The binder covered a surface of the target, an invasion associated locus B family protein from Acinetobacter, made of several strands and their neighbouring loops, where exposed hydrophobic side chains lay among charged and polar ones. The binder was a nanobody of 118 residues. Nothing was tested at the bench: all structures and effects on binding came from a model.

Target sequence: MSKGPISILHVNHQYIVNIGEKHLKDNPAFIHIDNKEILQEREGLFRNGSELIKQFKGGNYAFTRFQNNKKQLIENKISLDGFTDAFNDMEAQFSKLGADRNYSF

Starting nanobody: QVQLQESGGGLVQAGGSLRLSCAASGTIYSIQITGWYRQAPGKEREFVATIDRGGKAFYADSVKGRFTISRDNAKNTVYLQMNSLKPEDTAVYYCAVFVPGKFMYTYWGQGTQVTVSS

Co-folded model of the target and the binder:
């Protein structure tokens, strides 16, 4: 499975959204969709990801920023075009198989 | 479009305290995250603390328990209370604000020197 700047894991009826990778310990990652509020979480781990997914479905671009464990600043602008269709396909597969799913973009 | 003015730096003995201030002006309604960063001589600029509009804060491991970031919305000012200061906290401290847009805009202050003597 290819690894993009954002990943979504559907586990135990819960969505977890991860922003970035290889974070400096305890450093926050930041995300906003279009001109909406900038959200932050420790090491980019959004354990209650359902609200963020709603924003992905309604948005055009996600903008992310974090500092990795080499102290490099990593920034991404990610198109949300096609997200809703891809997310719905992931959910259809989850429903059929009853298994946890991981989606990256 | 956002201007930041830091204050409160100075010389202090190890174990002492300082309170830094970051006053914002300009298009302040657009500010979503305010943070403190520091740069010691010969080192990369590093994260110290951030705070969002709702008061949720994050801290670097090296300052957790000793530093507190807080926000006074009426004054458009963010504070960094630095307690139990150590010589390794010696650095230029920068205020930064993050603003949403076509990409995440960052505005930086000019920095304030903090020197902790042993």
């Amino acid at each position: 499975m290819s690894k993009g700047p954002i990943s979504i894991l559907h586990v135990n009826h819960q969505y977890i959204v991860n922003i970035g990778e290889k974070h400096l310990k305890d450093n926050p990652a930041f995300i906003h969709i279009d001109n909406k509020e900038i959200l932050q979480e420790r090491e980019g781990l959004f354990r209650n990801g359902s609200e963020l997914i709603k924003q992905f479905k309604g948005g055009n671009y996600a903008f992310t920023r974090f500092q990795n464990n080499k102290k490099q600043l990593i920034e991404n602008k990610i198109s949300l075009d096609g997200f809703t269709d891809a997310f719905n396909d992931m959910e259809a597969q989850f429903s059929k198989l009853g298994a946890d799913r991981n989606y990256s973009f | 479009q956002v201007q930041l003015q830091e204050s409160g730096g100075g010389l202090v003995q190890a174990g002492g305290s300082l309170r830094l201030s970051c006053a914002a002006s300009g298009t302040i309604y657009s500010i979503q995250i305010t943070g403190w960063y520091r740069q010691a001589p010969g080192k990369e600029r590093e994260f110290v603390a951030t705070i969002d509009r709702g008061g949720k804060a994050f801290y670097a491991d090296s300052v957790k328990g000793r530093f507190t970031i807080s926000r006074d919305n009426a004054k458009n000012t963010v504070y960094l209370q630095m307690n139990s200061l150590k010589p390794e906290d010696t650095a230029v401290y920068y205020c930064a604000v993050f603003v949403p847009g076509k990409f995440m805009y960052t505005y930086w202050g000019q920095g304030t020197q903090v020197t902790v003597s042993s």

Residues are numbered sequentially along each chain, with no antibody numbering scheme. At the start, the binder's CDR1 lay against target F30, E37, I38 and Q40, CDR2 met the stretch from Q40 to R42, and CDR3 covered F30, H32, I38 and R65. Every mutation was made in the binder, and each mutant was built on and compared with the baseline, the best design up to that point.

The first mutant was K102G in CDR3, where the lysine only grazed target F63 and K77. Relative to the starting design, it was predicted to be a far better binder, and it became the baseline. The backbone of G102 formed a hydrogen bond to target H32, although a few contacts elsewhere were lost. Removing a positive charge near target K77 may have helped, as may the freedom that glycine gives a loop.

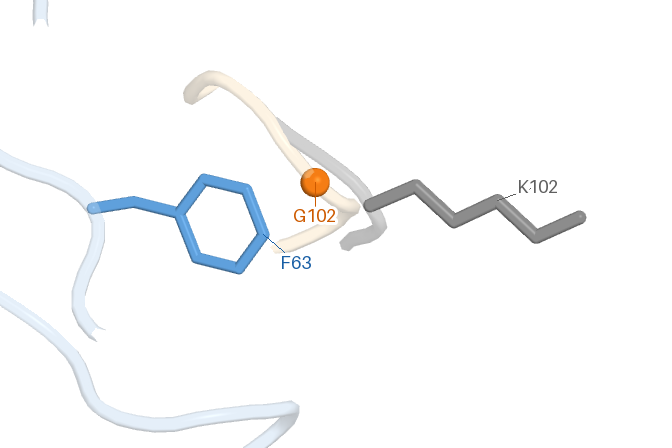
K102G beside target F63, with the old side chain in gray, the new one in orange and target residues in blue. The close-ups each come from a single predicted structure, whose polar contacts are dashed; the description keeps to bonds found in a majority of the models.

F103E changed the next CDR3 residue, whose ring packed against target E75, N76 and K77. The computed verdict was beneficial, and the mutation was carried forward. E103 packed on target F63 and took over the backbone hydrogen bond to H32 from binder G102, while binder T50, F58 and P100 gained packing. The benefit may have come from this resettling more than from the glutamate itself.

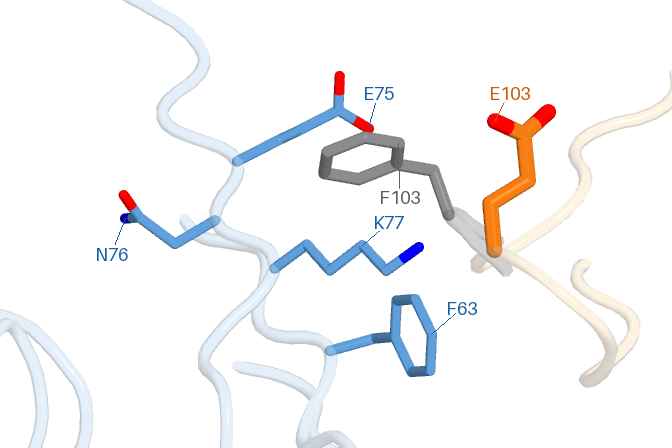
F103E with target F63, E75, N76 and K77.

Q32N, K56R and F58L came together. In CDR1, Q32 packed on target E37 and I38 and hydrogen-bonded to the I38 backbone. In CDR2, K56 bonded to target Q40 through its backbone and paired with E41, while F58 lay across P28, Q40, E41 and R42. The prediction was an improvement, and all three entered the baseline. N32 kept the glutamine's contacts, R56 added a hydrogen bond to the target's Q40 backbone, and L58 touched only Q40 and E41. Framework D61 also gained a salt bridge to target R42. No single mutation could be credited.

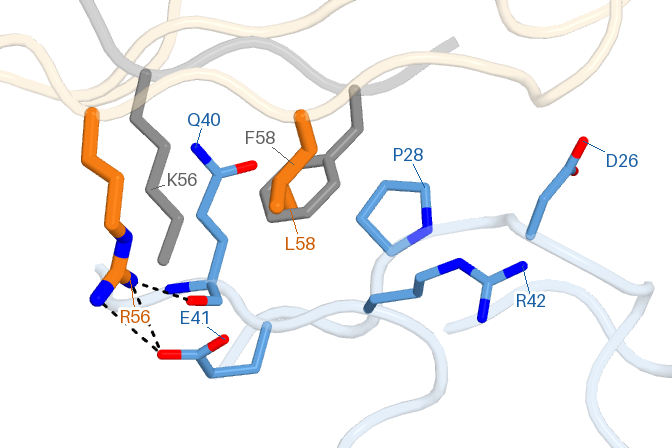
F58L and K56R with target D26, P28, Q40, E41 and R42.

The next mutant combined I33R, L58I and G102Y. I33 in CDR1 packed against target F30, I38 and Q40, L58 lay on Q40 and E41, and G102 brushed F63. Its modelled grip was far looser than before, and the model found no reliable placement for it. A charge facing hydrophobic side chains was a plausible cause, but this mutant could not separate the three changes.

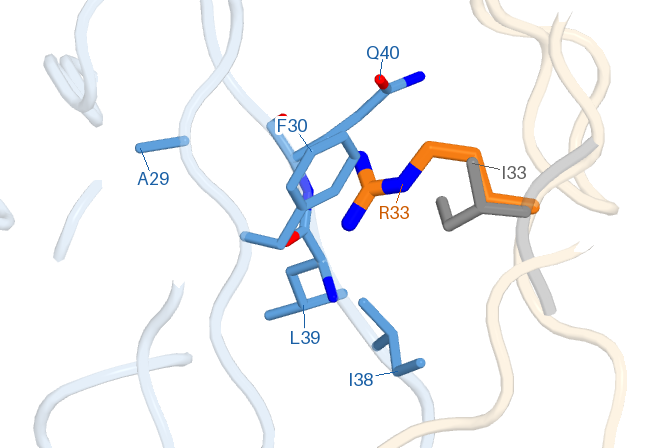
I33R, laid onto the earlier design's pose, with target A29, F30, I38, L39 and Q40.

G101R replaced a CDR3 glycine whose backbone hydrogen-bonded to target H32. The complex was expected to form about as readily, so the baseline stayed. R101 made little contact with H32, and the bond passed to binder G102. The loop apparently had more than one way to satisfy that histidine.

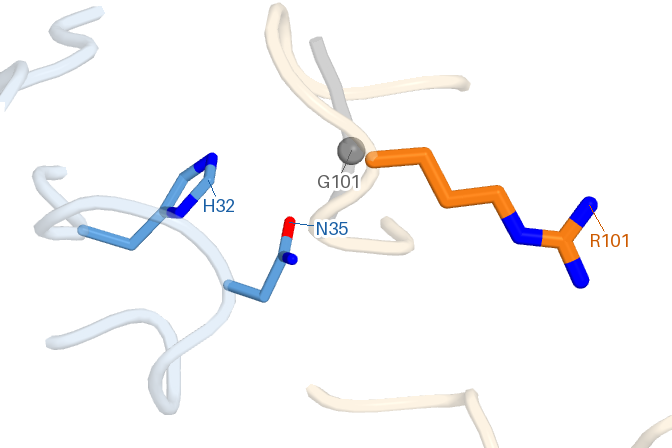
G101R with target H32 and N35.

T106V altered a CDR3 threonine that hydrogen-bonded to target R65. It left the binder far weaker in the prediction and was dropped. The nanobody adopted a different pose, with V106 against target L9. Valine has nearly the shape of threonine but lacks its hydroxyl, which suggested that a polar partner for R65 helped to hold the original pose.

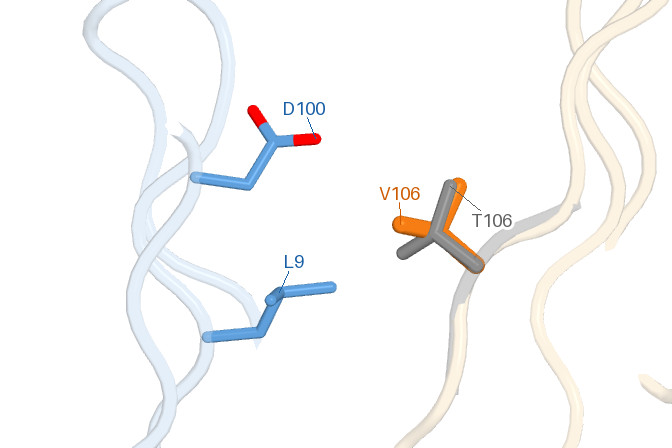
T106V with target L9 and D100, the old binder laid onto the new pose.

N32D, I33L and L58W changed the residues that lay on target E37 and I38, on F30, I38 and Q40, and on Q40 and E41, respectively. Compared with the baseline, this was modelled as a far poorer binder, with no trustworthy pose. An acid beside target E37, a differently branched side chain on F30 or a bulky ring in CDR2 could each have been responsible.

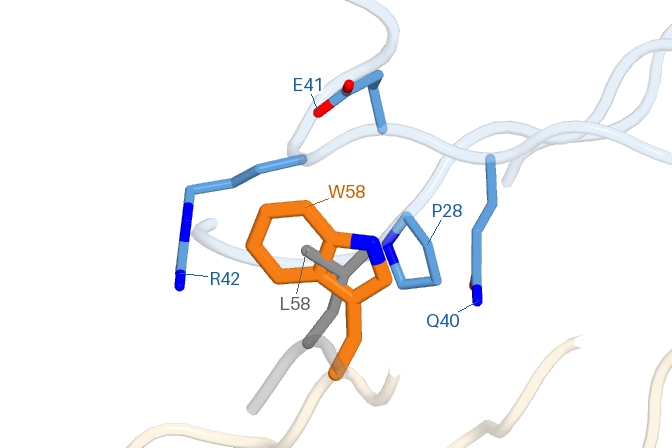
L58W with target P28, Q40, E41 and R42.

L58Y was tried with V99W and P100E in CDR3. L58 rested on target Q40 and E41, V99 just reached I38, and P100 packed on H32 and I38. The combination was predicted to be severely detrimental and was set aside. No convincing complex emerged, so there were no new contacts to read. Added bulk, or a charge against target I38, may have disturbed the fit.

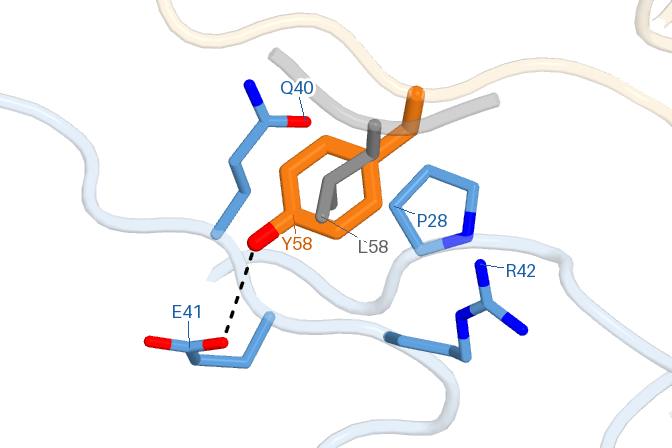
L58Y with target P28, Q40, E41 and R42.

R53K, P100G and T106L followed. R53 in CDR2 packed on target E37, P100 on H32 and I38, and T106 bonded to R65. The computed result was a large setback, leaving the baseline unchanged. The binder moved to another pose, in which K53 paired with target E43, G100 skimmed N18 and L45, and L106 packed on V11 and D100. The loss of the hydroxyl at binder position 106 echoed T106V, although the other mutations may have contributed.

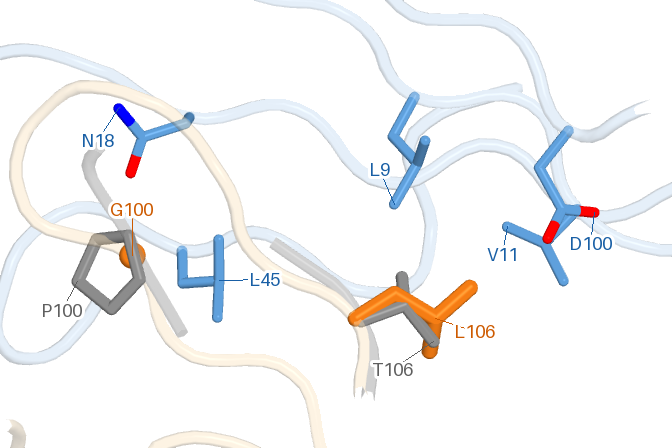
P100G and T106L with target L9, V11, N18, L45 and D100, the old binder laid onto the new pose.

I33R was then made alone, replacing the isoleucine that sat on target F30, I38 and Q40. The predicted hold on the target was much looser, again without a dependable pose, and the mutant was dropped. This mutation was therefore enough to account for the earlier triple mutant that contained it. A long, charged side chain probably could not be accommodated against F30 and I38.

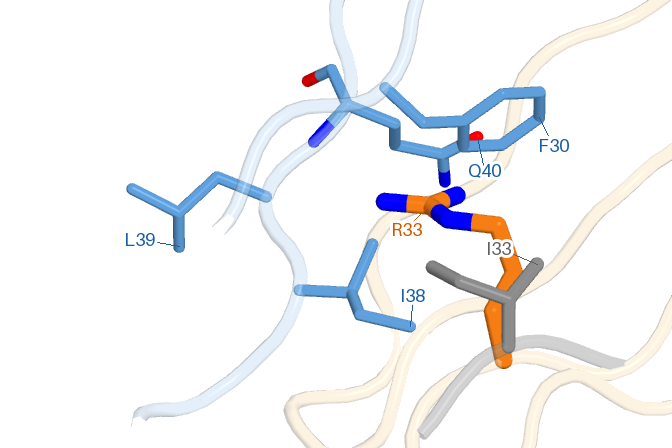
I33R, laid onto the earlier design's pose, with target F30, I38, L39 and Q40.

M104Q changed a CDR3 methionine that packed on target F30, I31, H32, I38, T64 and R65 and made a backbone hydrogen bond to R65. The complex was expected to form far less readily, so the methionine stayed. Q104 lay against target H32, F63 and R65 and bonded to the F63 backbone, but no longer touched F30 or I38. A new hydrogen bond seemed a poor exchange for covering those hydrophobic side chains.

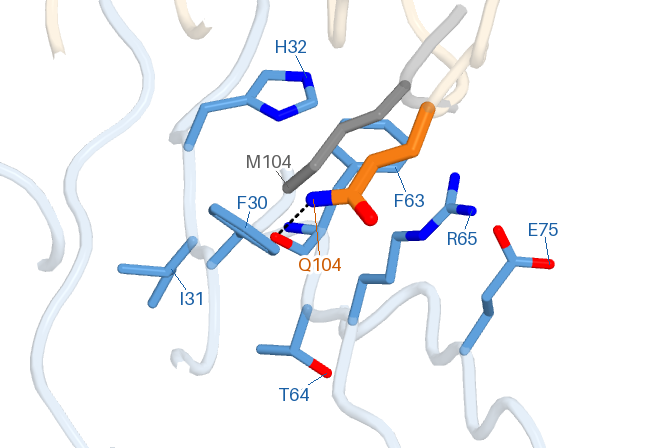
M104Q with target F30, I31, H32, F63, T64, R65 and E75.

T50E, R56G and G102A were combined. T50 in CDR2 hydrogen-bonded to target Q40, R56 engaged both Q40 and E41, and G102 lay at the edge of F63. They left a much weaker binder in the model, which could not place it with confidence, and none was kept. The mutant removed the arginine that paired with target E41 and added an acid nearby, a likely though unisolated cause.

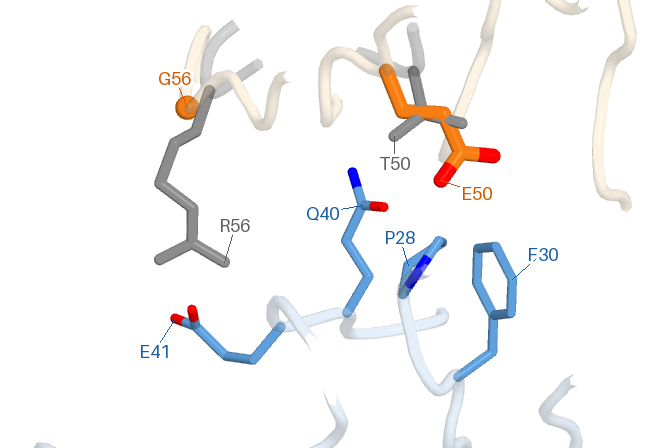
T50E and R56G with target P28, F30, Q40 and E41.

G102R put a positive charge where the glycine lightly touched target F63. Relative to the baseline, it made a poorer predicted binder and was not kept. The arginine gained no more than the same light contact, and binder R56 lost its bond to the target's Q40 backbone. Together with the original lysine, this suggested that a long, basic side chain was unwelcome here.

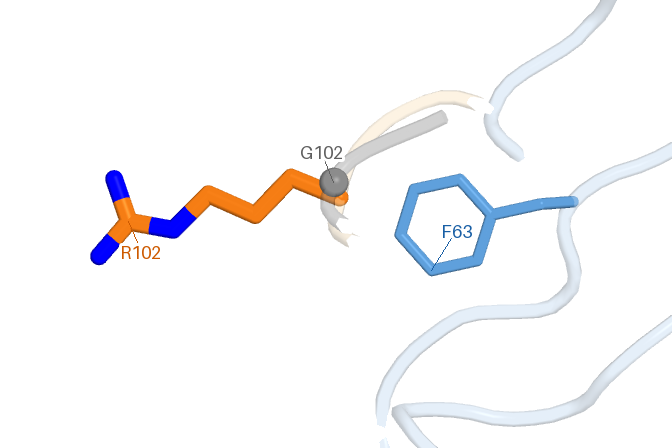
G102R with target F63.

N32M replaced the asparagine that packed on target E37 and I38 and bonded to the I38 backbone. The model judged it detrimental, and N32 stayed. Methionine kept the packing but lost the hydrogen bond, and a new salt bridge between binder R53 and target E37 did not make up the difference. The amide shared by glutamine and asparagine was probably what this position needed.

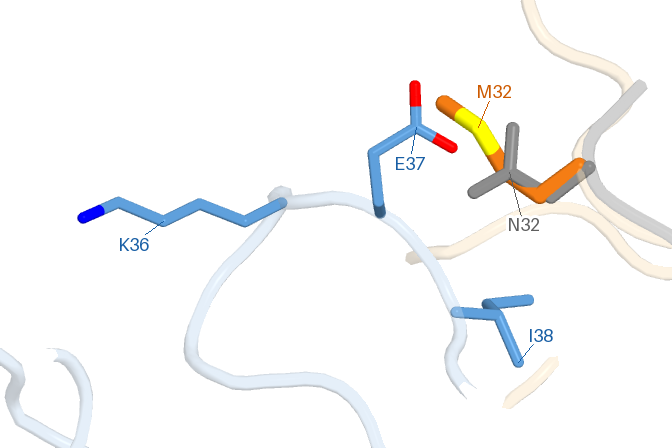
N32M with target K36, E37 and I38.

G102D placed a short acid at the glycine beside target F63. In the prediction it was a major setback, with no credible pose, and it was discarded. The baseline's sparse contacts at this position did not explain so large an effect.

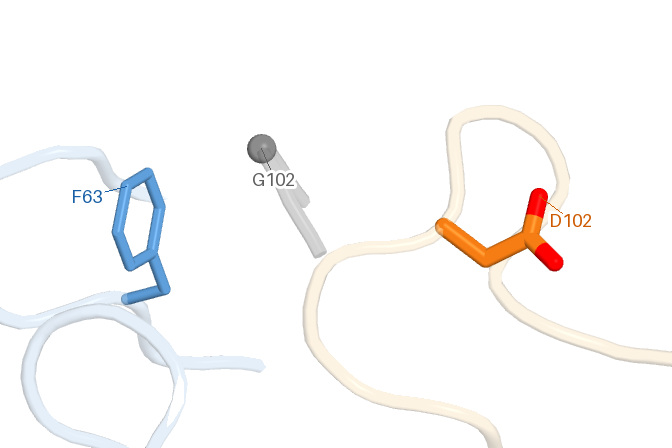
G102D, laid onto the earlier design's pose, with target F63.

E103F, M104I and T106D changed CDR3 together. E103 by then sat close to the like charge of target E75, M104 covered the patch around F30 and I38, and T106 bonded to R65. The modelled grip was tighter than before, and this mutant became the baseline. F103 packed once more on target E75, N76 and K77. I104 retained F30, H32, I38 and the backbone bond to R65, and D106 formed a salt bridge with R65. Relief of repulsion, preserved hydrophobic cover and a new charge pair were all plausible contributors, but none was isolated.

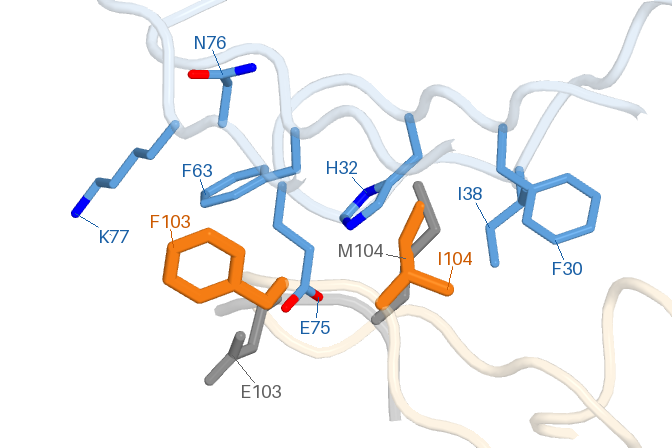
M104I and E103F with target F30, H32, I38, F63, E75, N76 and K77.

I33S shortened the side chain lying on target F30, I38 and Q40. The complex was predicted to form much less readily, and the isoleucine was retained. S33 still touched F30 and hydrogen-bonded to Q40, but it lost I38, and binder N32 lost its contacts with target E37 and I38. I33 thus appeared both to fill a hydrophobic site and to seat its neighbour.

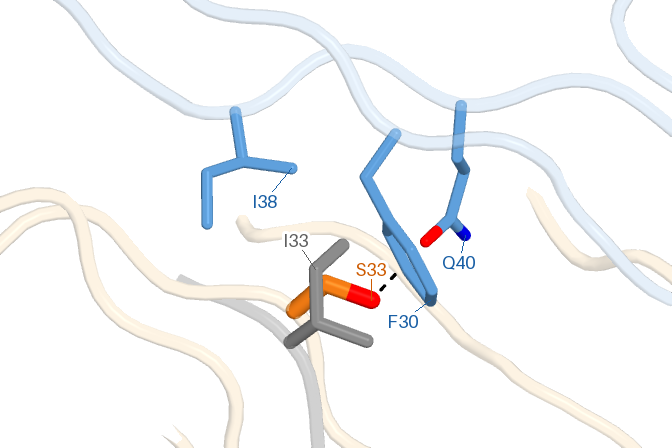
I33S with target F30, I38 and Q40.

G102E replaced the glycine, whose backbone was again bonded to target H32. It left an equally good binder by computation, and the baseline did not change. E102 packed on target F63 and paired with K77, while the backbones of binder G101 and F103 bonded to H32. Losses elsewhere, including the salt bridge from framework E44 to target K71, may have offset these gains. Glutamate might reach K77 where aspartate could not, but the two were tested on different baselines.

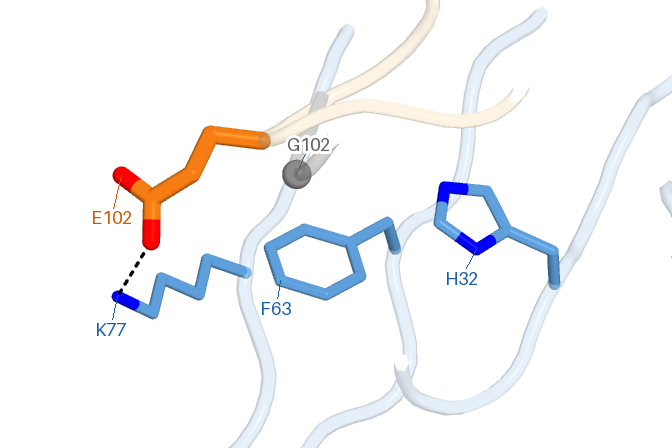
G102E with target H32, F63 and K77.

R56K, F98Y and P100A were made together. R56 engaged target Q40 and E41, F98 in CDR3 packed on F30 and R65, and P100 lay on H32 and I38. Relative to the baseline, the mutant was predicted to be an equivalent binder and was not adopted. Each new residue kept the same target partners, which probably explained why so little changed.

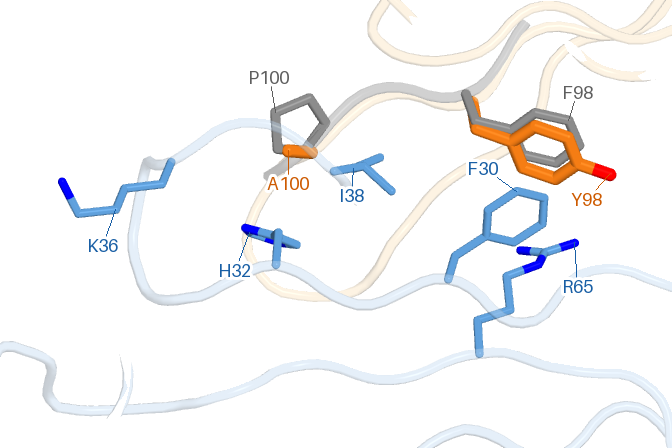
F98Y and P100A with target F30, H32, K36, I38 and R65.

The best design overall was the baseline set by E103F, M104I and T106D. It differed from the start by Q32N, K56R, F58L, K102G, M104I and T106D, with position 103 back at phenylalanine. It was predicted to bind far better than the starting nanobody, and its interface was modelled with confidence.

Final nanobody: QVQLQESGGGLVQAGGSLRLSCAASGTIYSINITGWYRQAPGKEREFVATIDRGGRALYADSVKGRFTISRDNAKNTVYLQMNSLKPEDTAVYYCAVFVPGGFIYDYWGQGTQVTVSS

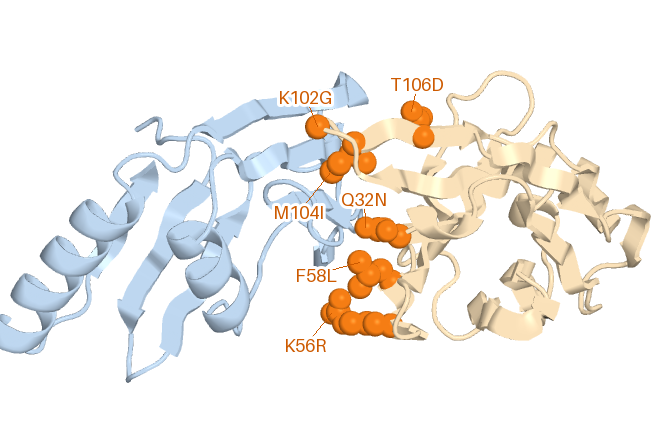
The final complex, with the target in pale blue, the binder in pale orange and the side chains that differ from the start as orange spheres.

Above all, the predictions favored hydrophobic cover over target F30 and I38. Binder position 33 did best with isoleucine and position 104 with methionine or isoleucine, flanked by an aromatic ring at 98 and a small nonpolar residue at 100. Around that core they favored specific polar partners: an amide at binder position 32 for the target's I38 backbone, threonine at 50 for Q40, arginine or lysine at 56 for E41, and threonine or aspartate at 106 for R65. The preferences at 50, 56, 98 and 100 rested on contacts and combined mutants, and were less certain. Target H32 was served by the CDR3 backbone, with glycine at 102 favored and glutamate tolerated on the final baseline.

The predictions argued against polar or charged residues at binder positions 33 and 104, even when they offered a new hydrogen bond. They also disfavored a nonpolar residue at 106, loss of the amide at 32, and lysine, arginine or aspartate at 102.